# Mutating a minibinder against a Variovorax ketosteroid isomerase-related protein

Our target is a ketosteroid isomerase-related protein from Variovorax sp. HW608.

Target sequence: MAHTVAEQALIETAKEYLRRVDAGRGDVAELCTDDVEVYFPKFGIAKGKQALFELGSGLFTRVSEISHDQQSLLCVANGDDVVVEGLSRGKTKSGVEWVGGNTPTGRFCNVFHFREGRIDRVHIHLDPDYGGEDRDRFLWGTDRSW

Starting minibinder: MDEEETARQIRRMIRALEEQVRDIKGMSPEERKAYLERFTDFLFDFIKFAMKLAEGYPDVEEELEELEEEMEELMQ

The predicted pose of the binder on its target:
Amino acid sequence: MAHTVAEQALIETAKEYLRRVDAGRGDVAELCTDDVEVYFPKFGIAKGKQALFELGSGLFTRVSEISHDQQSLLCVANGDDVVVEGLSRGKTKSGVEWVGGNTPTGRFCNVFHFREGRIDRVHIHLDPDYGGEDRDRFLWGTDRSW
Amino acid sequence: MDEEETARQIRRMIRALEEQVRDIKGMSPEERKAYLERFTDFLFDFIKFAMKLAEGYPDVEEELEELEEEMEELMQ
Repeated sequence: MAHTVAEQALIETAKEYLRRVDAGRGDVAELCTDDVEVYFPKFGIAKGKQALFELGSGLFTRVSEISHDQQSLLCVANGDDVVVEGLSRGKTKSGVEWVGGNTPTGRFCNVFHFREGRIDRVHIHLDPDYGGEDRDRFLWGTDRSW
Repeated sequence: MDEEETARQIRRMIRALEEQVRDIKGMSPEERKAYLERFTDFLFDFIKFAMKLAEGYPDVEEELEELEEEMEELMQ
């Protein structure tokens, strides 16, 4: 998909957001506006940079390792909106590994909106069951593709 | 953002940091070392952000200073 120069710059910022998350960097908040709106499953919707810190803090008490596969990213931009779909991998503190594309958890979709080059909204859509505790809830069995 | 919402945000951040301290204290020495190697920068940035928001709120500032000291001890 052909993107404008401005759109490509926003895509690169969205990718940098993921890199800073993977590196455990609190300065991921510097990519965002002071009034950034955050959505994450089970966390809900909240506004402000403190929401990023609260979300990260909660996740890092349960997840010991996480990385987002930069080569897996599908990025679509239209003006100030950027959608990034891709695969993550990591490990829970109890030792359960997830590998996007091979386990139920790991495929994600982030919807970013930008204001003057900074993220003023990030909605994160994924299956937050990193440990696979709810894997068979719907009785579809475990012999599925991911 | 009004002052009531700011106070609520500060209290949520304090609660989150208290949970972090408890979680780190419950780790084995090996687990703690690995965890802190990865997340020290994030945790100090979180505390620094919370302290900045809490300027002018003396009771919550004191709570955050105690948390900061406790976190620093865990990271040694």

Every structure and binding effect we discuss is computed by a model, and none is measured.

## F42H+D45T

We begin on the binder's second helix. Phe42 lies against the target's Gly24, Phe53, Gly56, Ser57 and Phe60, with a backbone hydrogen bond to Gly24. Asp45 hydrogen-bonds to the backbone of target Gly26.

What this variant is predicted to do to binding is reduce it sharply from the starting level. The model finds no reliable placement. Histidine may be too polar for this patch, though either mutation could be responsible. The start remains our working design.

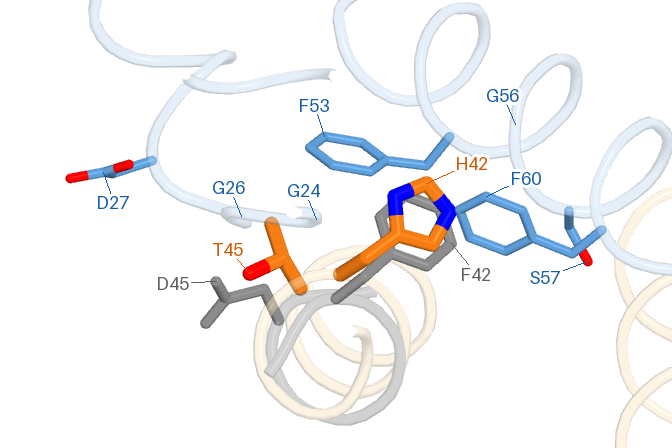
F42H+D45T near target Gly24, Gly26, Phe53 and Phe60, with old side chains gray, new ones orange and target residues blue. Each close-up shows one of several predicted models, with close polar atoms joined by dashes; the description keeps to bonds found in a majority of the models.

## F42I+F46A

Here Phe42 becomes isoleucine, and alanine replaces binder Phe46, which rests on the target's Phe53 and Ser57.

The predicted interface is far worse than the working design's, with no dependable pose. Removing neighboring rings probably strips away much of the nonpolar contact surface.

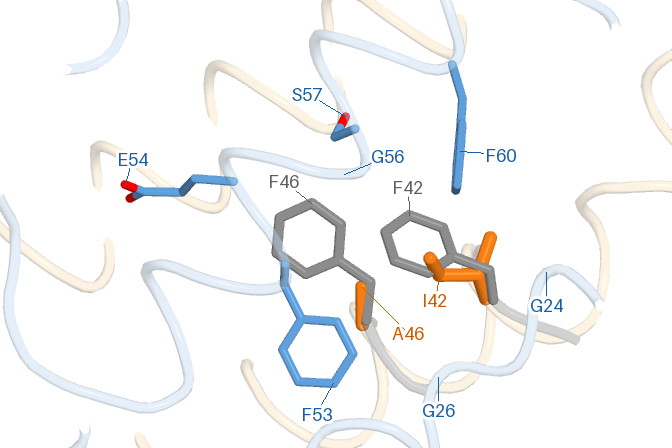
F42I+F46A laid onto the earlier pose, near target Gly24, Phe53, Ser57 and Phe60.

## R38Y+F49E

Binder Arg38 hydrogen-bonds to the backbones of target Asp22 and Ile66 and leans on Glu65. Binder Phe49 covers the target's Lys49, Gln50 and Phe53.

Given these mutations, we expect binding to fall far short of the working design's. The binder has no convincing position. It has given up both a charged hydrogen-bond donor and a ring, and we cannot separate their costs.

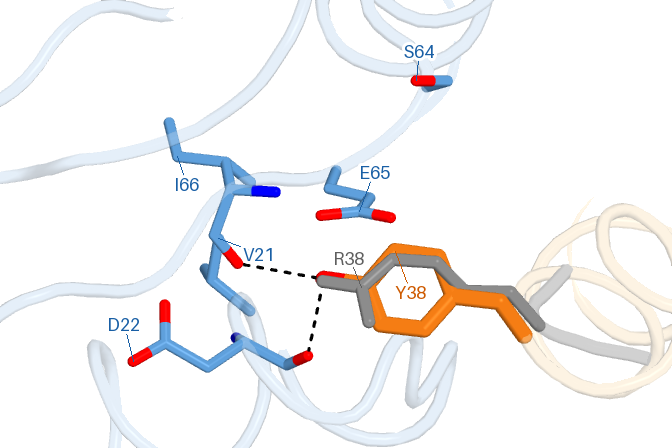
R38Y near target Asp22, Glu65 and Ile66.

## F42I

Now Phe42, the ring between the target's glycines and phenylalanines, changes alone.

The model says F42I greatly weakens the interface, and it cannot settle on a pose. Isoleucine is hydrophobic too, so shape probably matters: a flat ring can lie close against glycine backbone in a way that a shorter, branched side chain cannot.

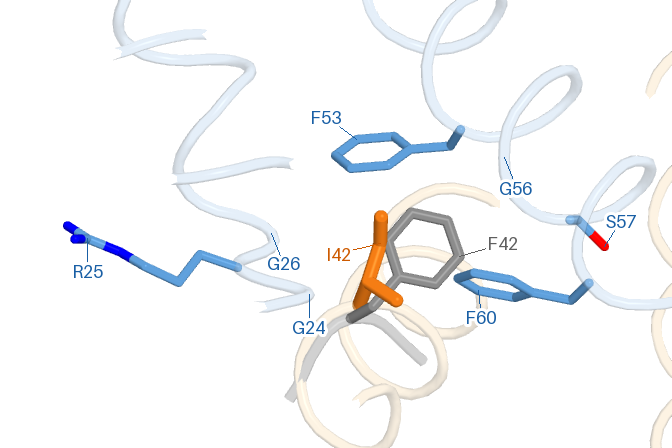
F42I near target Gly24, Phe53, Gly56 and Phe60.

## R38Y+F42Y

This variant puts tyrosine in place of both Arg38, with its bonds to the target's backbone, and Phe42, with its broad packing.

The predicted effect on binding is a steep drop, and the placement is uncertain. There may be no room for a hydroxyl at position 42, but R38Y could also explain the result.

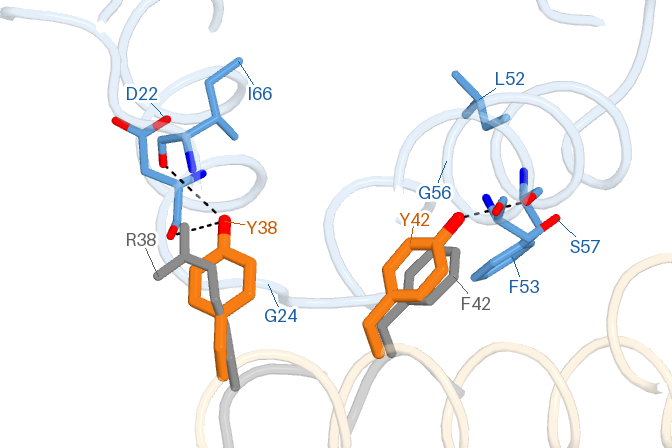
R38Y+F42Y near target Asp22, Gly24, Phe53 and Ile66.

## R38L

Next, leucine alone replaces Arg38 beside the target's Asp22, Glu65 and Ile66.

The modelled interface is worse than the working design's. Leu38 only grazes target residues 22 to 24 and Ser64. Elsewhere, binder Gln9 gains a hydrogen bond to target Gln50, while binder Gln20 leaves target Thr61. Leucine lacks arginine's reach and hydrogen-bond donors, which probably explains the loss.

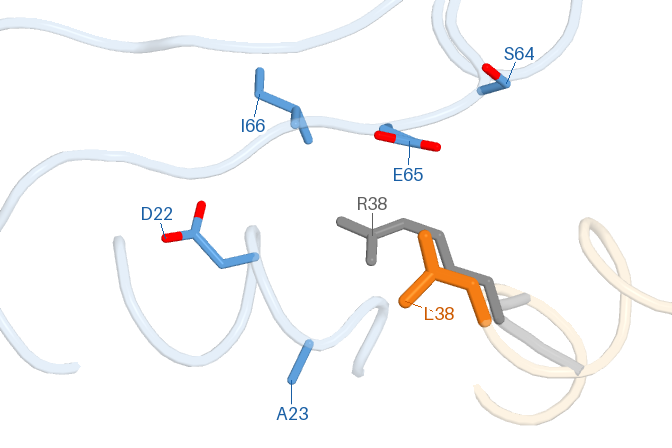
R38L near target Asp22, Ser64, Glu65 and Ile66.

## F39E+F46I

Binder Phe39 sits against target Gly24 and Phe60, and binder Phe46 against Phe53 and Ser57.

With both replaced, the variant is expected to bind far less well than the working design. No trustworthy pose emerges. Burying a carboxylate beside Phe60 could be costly, as could losing the ring at 46.

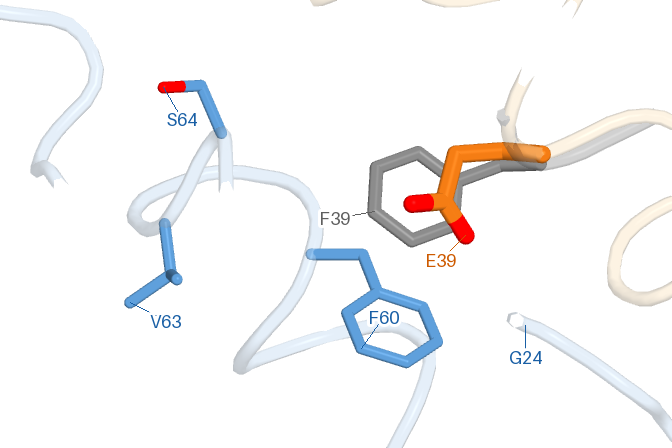
F39E laid onto the earlier pose, near target Gly24 and Phe60.

## F39Y

This mutation adds a hydroxyl to Phe39, the ring touching target Gly24 and Phe60.

The model says F39Y strengthens the interface, so we carry it forward in the working design. Tyr39 keeps the same partners, while binder Tyr35 loses its hydrogen bond to the backbone of target Phe60. These contacts do not explain the gain.

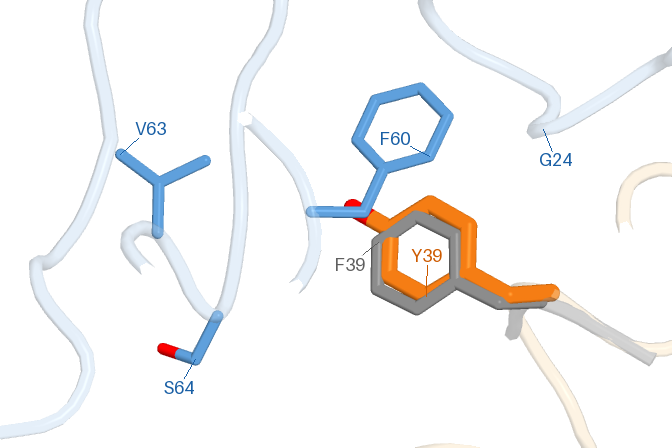
F39Y near target Gly24, Phe60, Val63 and Ser64.

## Q9R+K52E

Gln9, on the binder's first helix, rests against target Gln50. Binder Lys52, on the second, has no lasting contact with the target.

What the pair does to predicted binding is cut it severely, leaving no reliable pose. Both mutations alter charge, but the contacts offer no clear explanation.

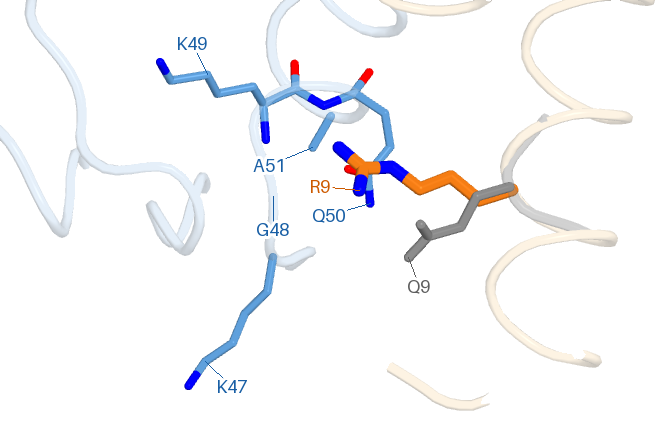
Q9R laid onto the earlier pose, near target Lys49 and Gln50.

## A16K+F42Y

Binder Ala16 just brushes target Ser57, while Phe42 lies across Phe53, Gly56, Ser57 and Phe60.

The computed interface is far poorer than the working design's, and the binder's position is unresolved. A long lysine might crowd Ser57. Tyrosine at 42 is again a suspect, although we never see it alone.

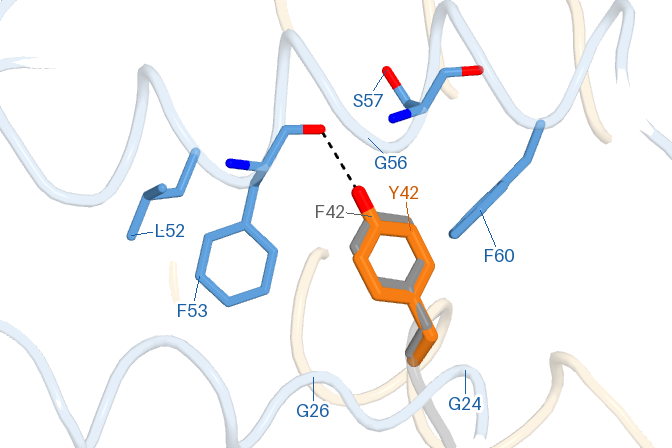
F42Y near target Gly24, Phe53, Gly56 and Phe60.

## Y39L

We return to binder Tyr39, which spans target Gly24 and Phe60.

Given Y39L, we expect weaker binding than the working design's. Leu39 still meets Phe60 but no longer reaches Gly24, and binder Arg38 loses its bond to the backbone of target Ile66. Covering both partners seems to take a ring.

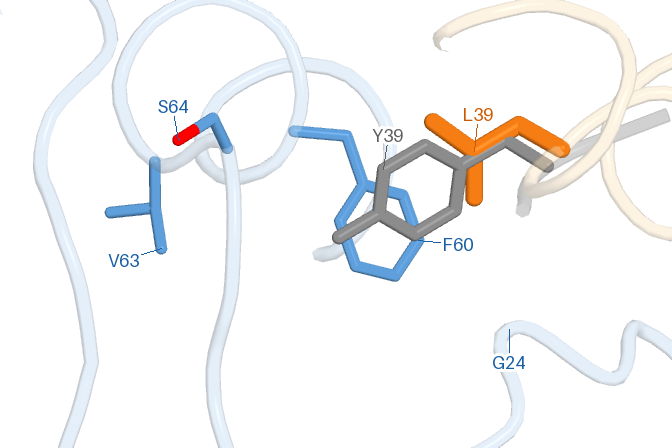
Y39L near target Gly24 and Phe60.

## Y35G+F49Y

Binder Tyr35 rests on target Phe60, and binder Phe49 on Lys49, Gln50 and Phe53.

The model says this pair weakens the interface greatly. Tyr49 keeps the old partners, but Gly35 makes no steady contact. Other contacts shift too, with binder Tyr39 slipping off target Gly24. Glycine is the likelier cause, since it removes a ring and tends to loosen helices, but neither mutation is isolated.

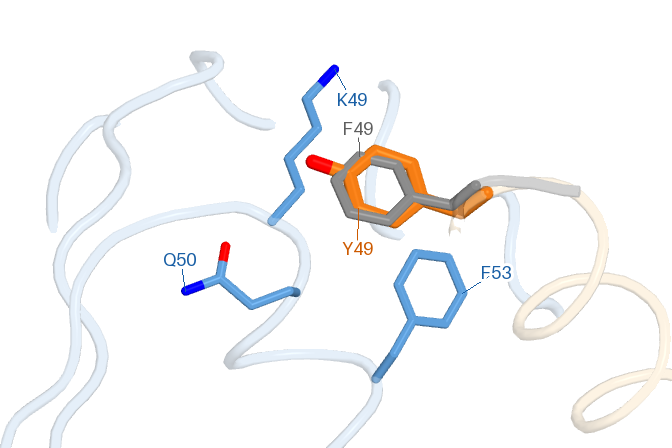
F49Y near target Lys49, Gln50 and Phe53.

## R12K

Binder Arg12 lies against target Glu54 and forms a salt bridge with it. Lysine keeps the positive charge.

The predicted effect is to reduce binding relative to the working design. Lys12 hardly reaches Glu54, although binder Tyr35 regains its bond to target Phe60. Charge alone appears insufficient: arginine's longer reach and broad guanidinium group probably suit this carboxylate better.

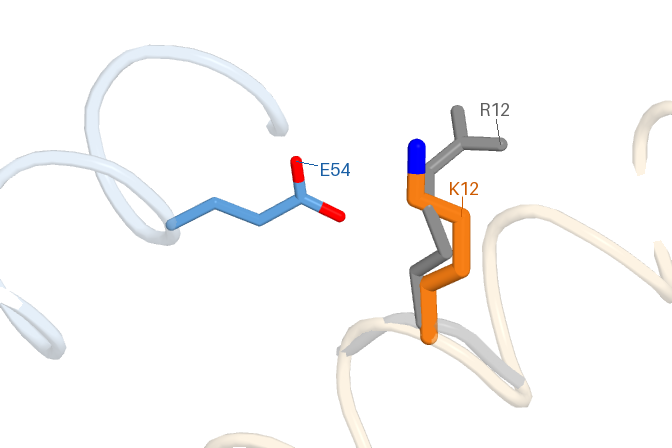
R12K beside target Glu54.

## D41R+D45A

Binder Asp41 skims target Gly24 and Gly26. In the working design, Asp45 touches target Gly26 and Phe53 and hydrogen-bonds to the backbone of Asp27.

The modelled interface is much worse, with no credible pose. Arginine may be too bulky against this loop, and alanine's side chain cannot hydrogen-bond. Either could matter.

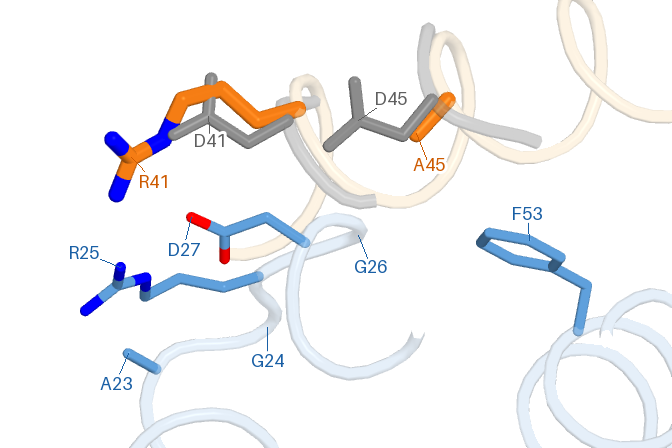
D41R+D45A near target Gly24, Gly26, Asp27 and Phe53.

## Q20A+D45S

Binder Gln20 hydrogen-bonds to target Ser57, including its backbone, and touches Thr61. Asp45 again starts against Gly26, Asp27 and Phe53.

Given these mutations, the variant is expected to surpass the working design, and we keep both. Ala20 makes only glancing contact, while Ser45 stays on Gly26 and Phe53 without the Asp27 bond.

Around them, binder Arg38 trades its Ile66 bond for a salt bridge with target Glu65. Binder Asp41 and Tyr35 gain bonds to the backbones of target Gly26 and Phe60, respectively. Smaller side chains may let the binder settle differently, though we cannot credit either alone.

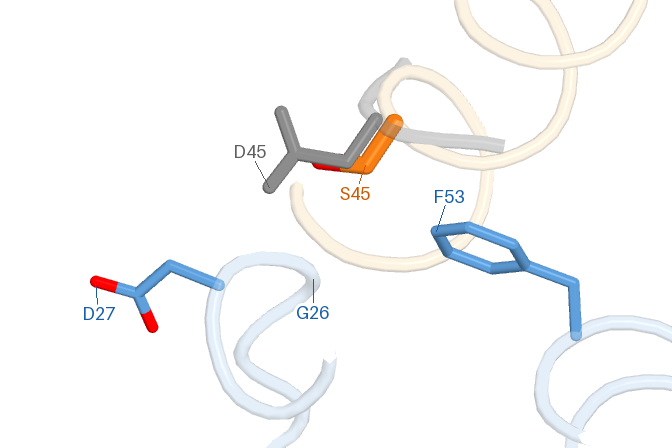
D45S near target Gly26, Asp27 and Phe53.

## D23V+V60L

Binder Asp23 touches target Thr61 and, in this design, forms a salt bridge with Arg62. Binder Val60, on the third helix, has no steady target contact.

The model says the pair strengthens the interface, and both join the working design. Val23 stays on Thr61 without the salt bridge, and Leu60 still makes no steady contact. Valine may suit threonine's methyl group, or leucine may firm up the binder's fold. The contacts cannot tell us which.

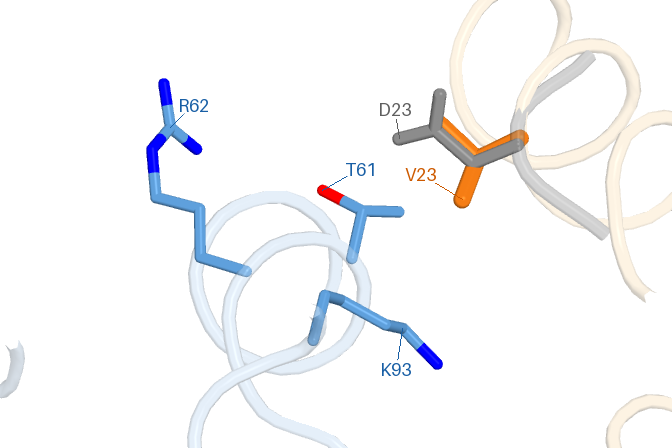
D23V near target Thr61, Arg62 and Lys93.

## A16V+F49E

Binder Ala16 lightly touches target Ser57, and binder Phe49 covers Lys49, Gln50 and Phe53.

What this variant does to predicted binding is lower it. Val16 now packs against Ser57, and binder Leu53 reaches target Gln50. But Glu49 misses target Lys49 despite their opposite charges, the Arg38 salt bridge disappears, and Phe42 leaves target Gly26. Losing the ring at 49 plausibly outweighs the added packing, though valine may contribute to the loss.

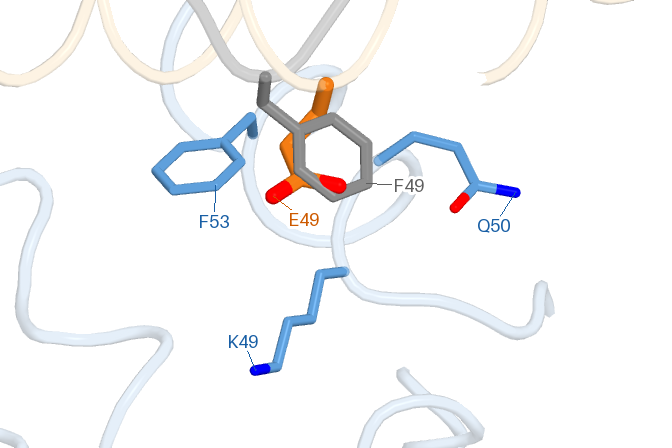
F49E near target Lys49, Gln50 and Phe53.

## Q9R+L43H

Binder Gln9 rests on target Gln50, while binder Leu43 has no regular partner on the target.

The predicted interface is about equal to the working design's, so we keep neither mutation. Arg9 stays on Gln50 and adds a backbone hydrogen bond, and His43 grazes target Ser57 and Thr61. Binder Tyr35 picks up Thr61, but Arg12 and Phe42 lose some packing. Gains and losses may cancel. Arg9 is tolerated here, which casts suspicion on K52E in the earlier pair, although the background differs.

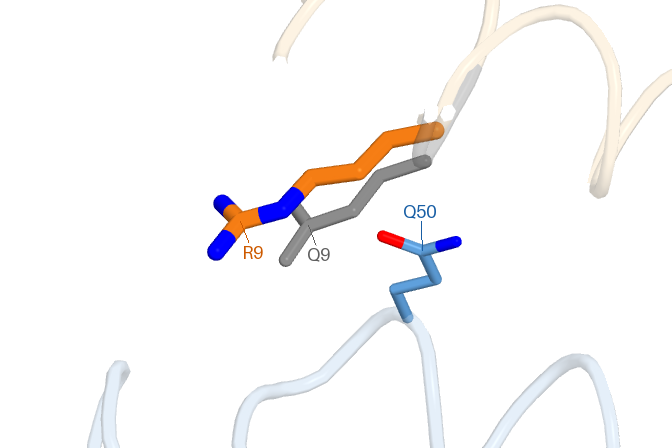
Q9R beside target Gln50.

## Q9N+R12Y

This variant shortens binder Gln9, which touches target Gln50, and replaces Arg12, the salt-bridge partner of target Glu54.

Given both mutations, we expect it to fall short of the working design. Asn9 and Tyr12 each make only faint contact with those partners. The missing salt bridge is a likely cause, consistent with R12K, though the shorter asparagine may add to it.

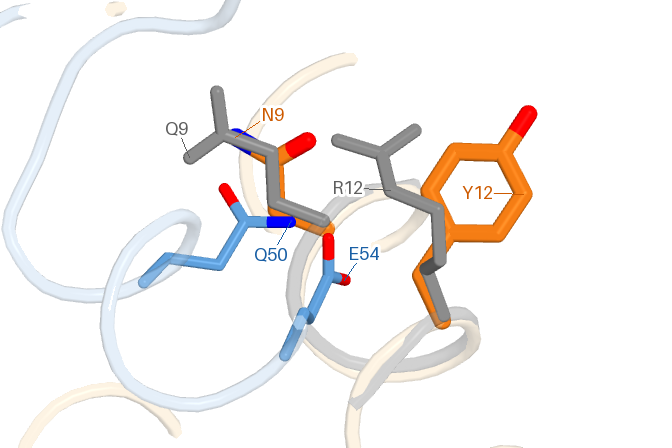
Q9N+R12Y beside target Gln50 and Glu54.

## The resulting design

The best design overall carries Q20A+D23V+F39Y+D45S+V60L. It is predicted to bind far better than the start, with a confidently modelled interface.

Final sequence: MDEEETARQIRRMIRALEEAVRVIKGMSPEERKAYLERYTDFLFSFIKFAMKLAEGYPDLEEELEELEEEMEELMQ

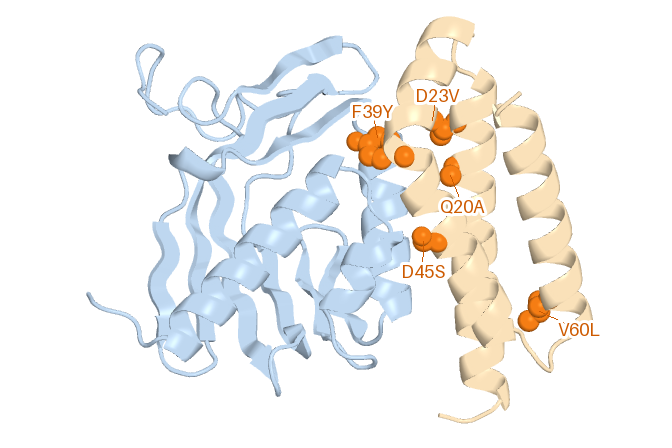
The final complex, with the target pale blue, the binder pale orange and side chains that differ from the start as orange spheres.

## What this target wants from a binder

The predictions favor a helix that lays aromatic rings over the target's Phe53, Phe60 and nearby glycines. Binder Phe42 is central, and every variant replacing it loses a reliable pose. Position 39 does best with tyrosine, spanning Gly24 and Phe60. Tyr35, Phe46 and Phe49 also look worth keeping, though that evidence comes from paired mutations.

At the edges, the predictions favor arginine at binder positions 12 and 38, facing target Glu54 and Glu65. They favor Ala20 together with Ser45, and Val23 together with Leu60, even though each pair gives up polar contacts. Position 9 appears to accept glutamine or arginine against target Gln50.

What they suggest avoiding is trading the rings for aliphatic or charged side chains, shortening the arginines, and assuming that a similar residue will do: isoleucine for Phe42 and lysine for Arg12 both lower predicted binding.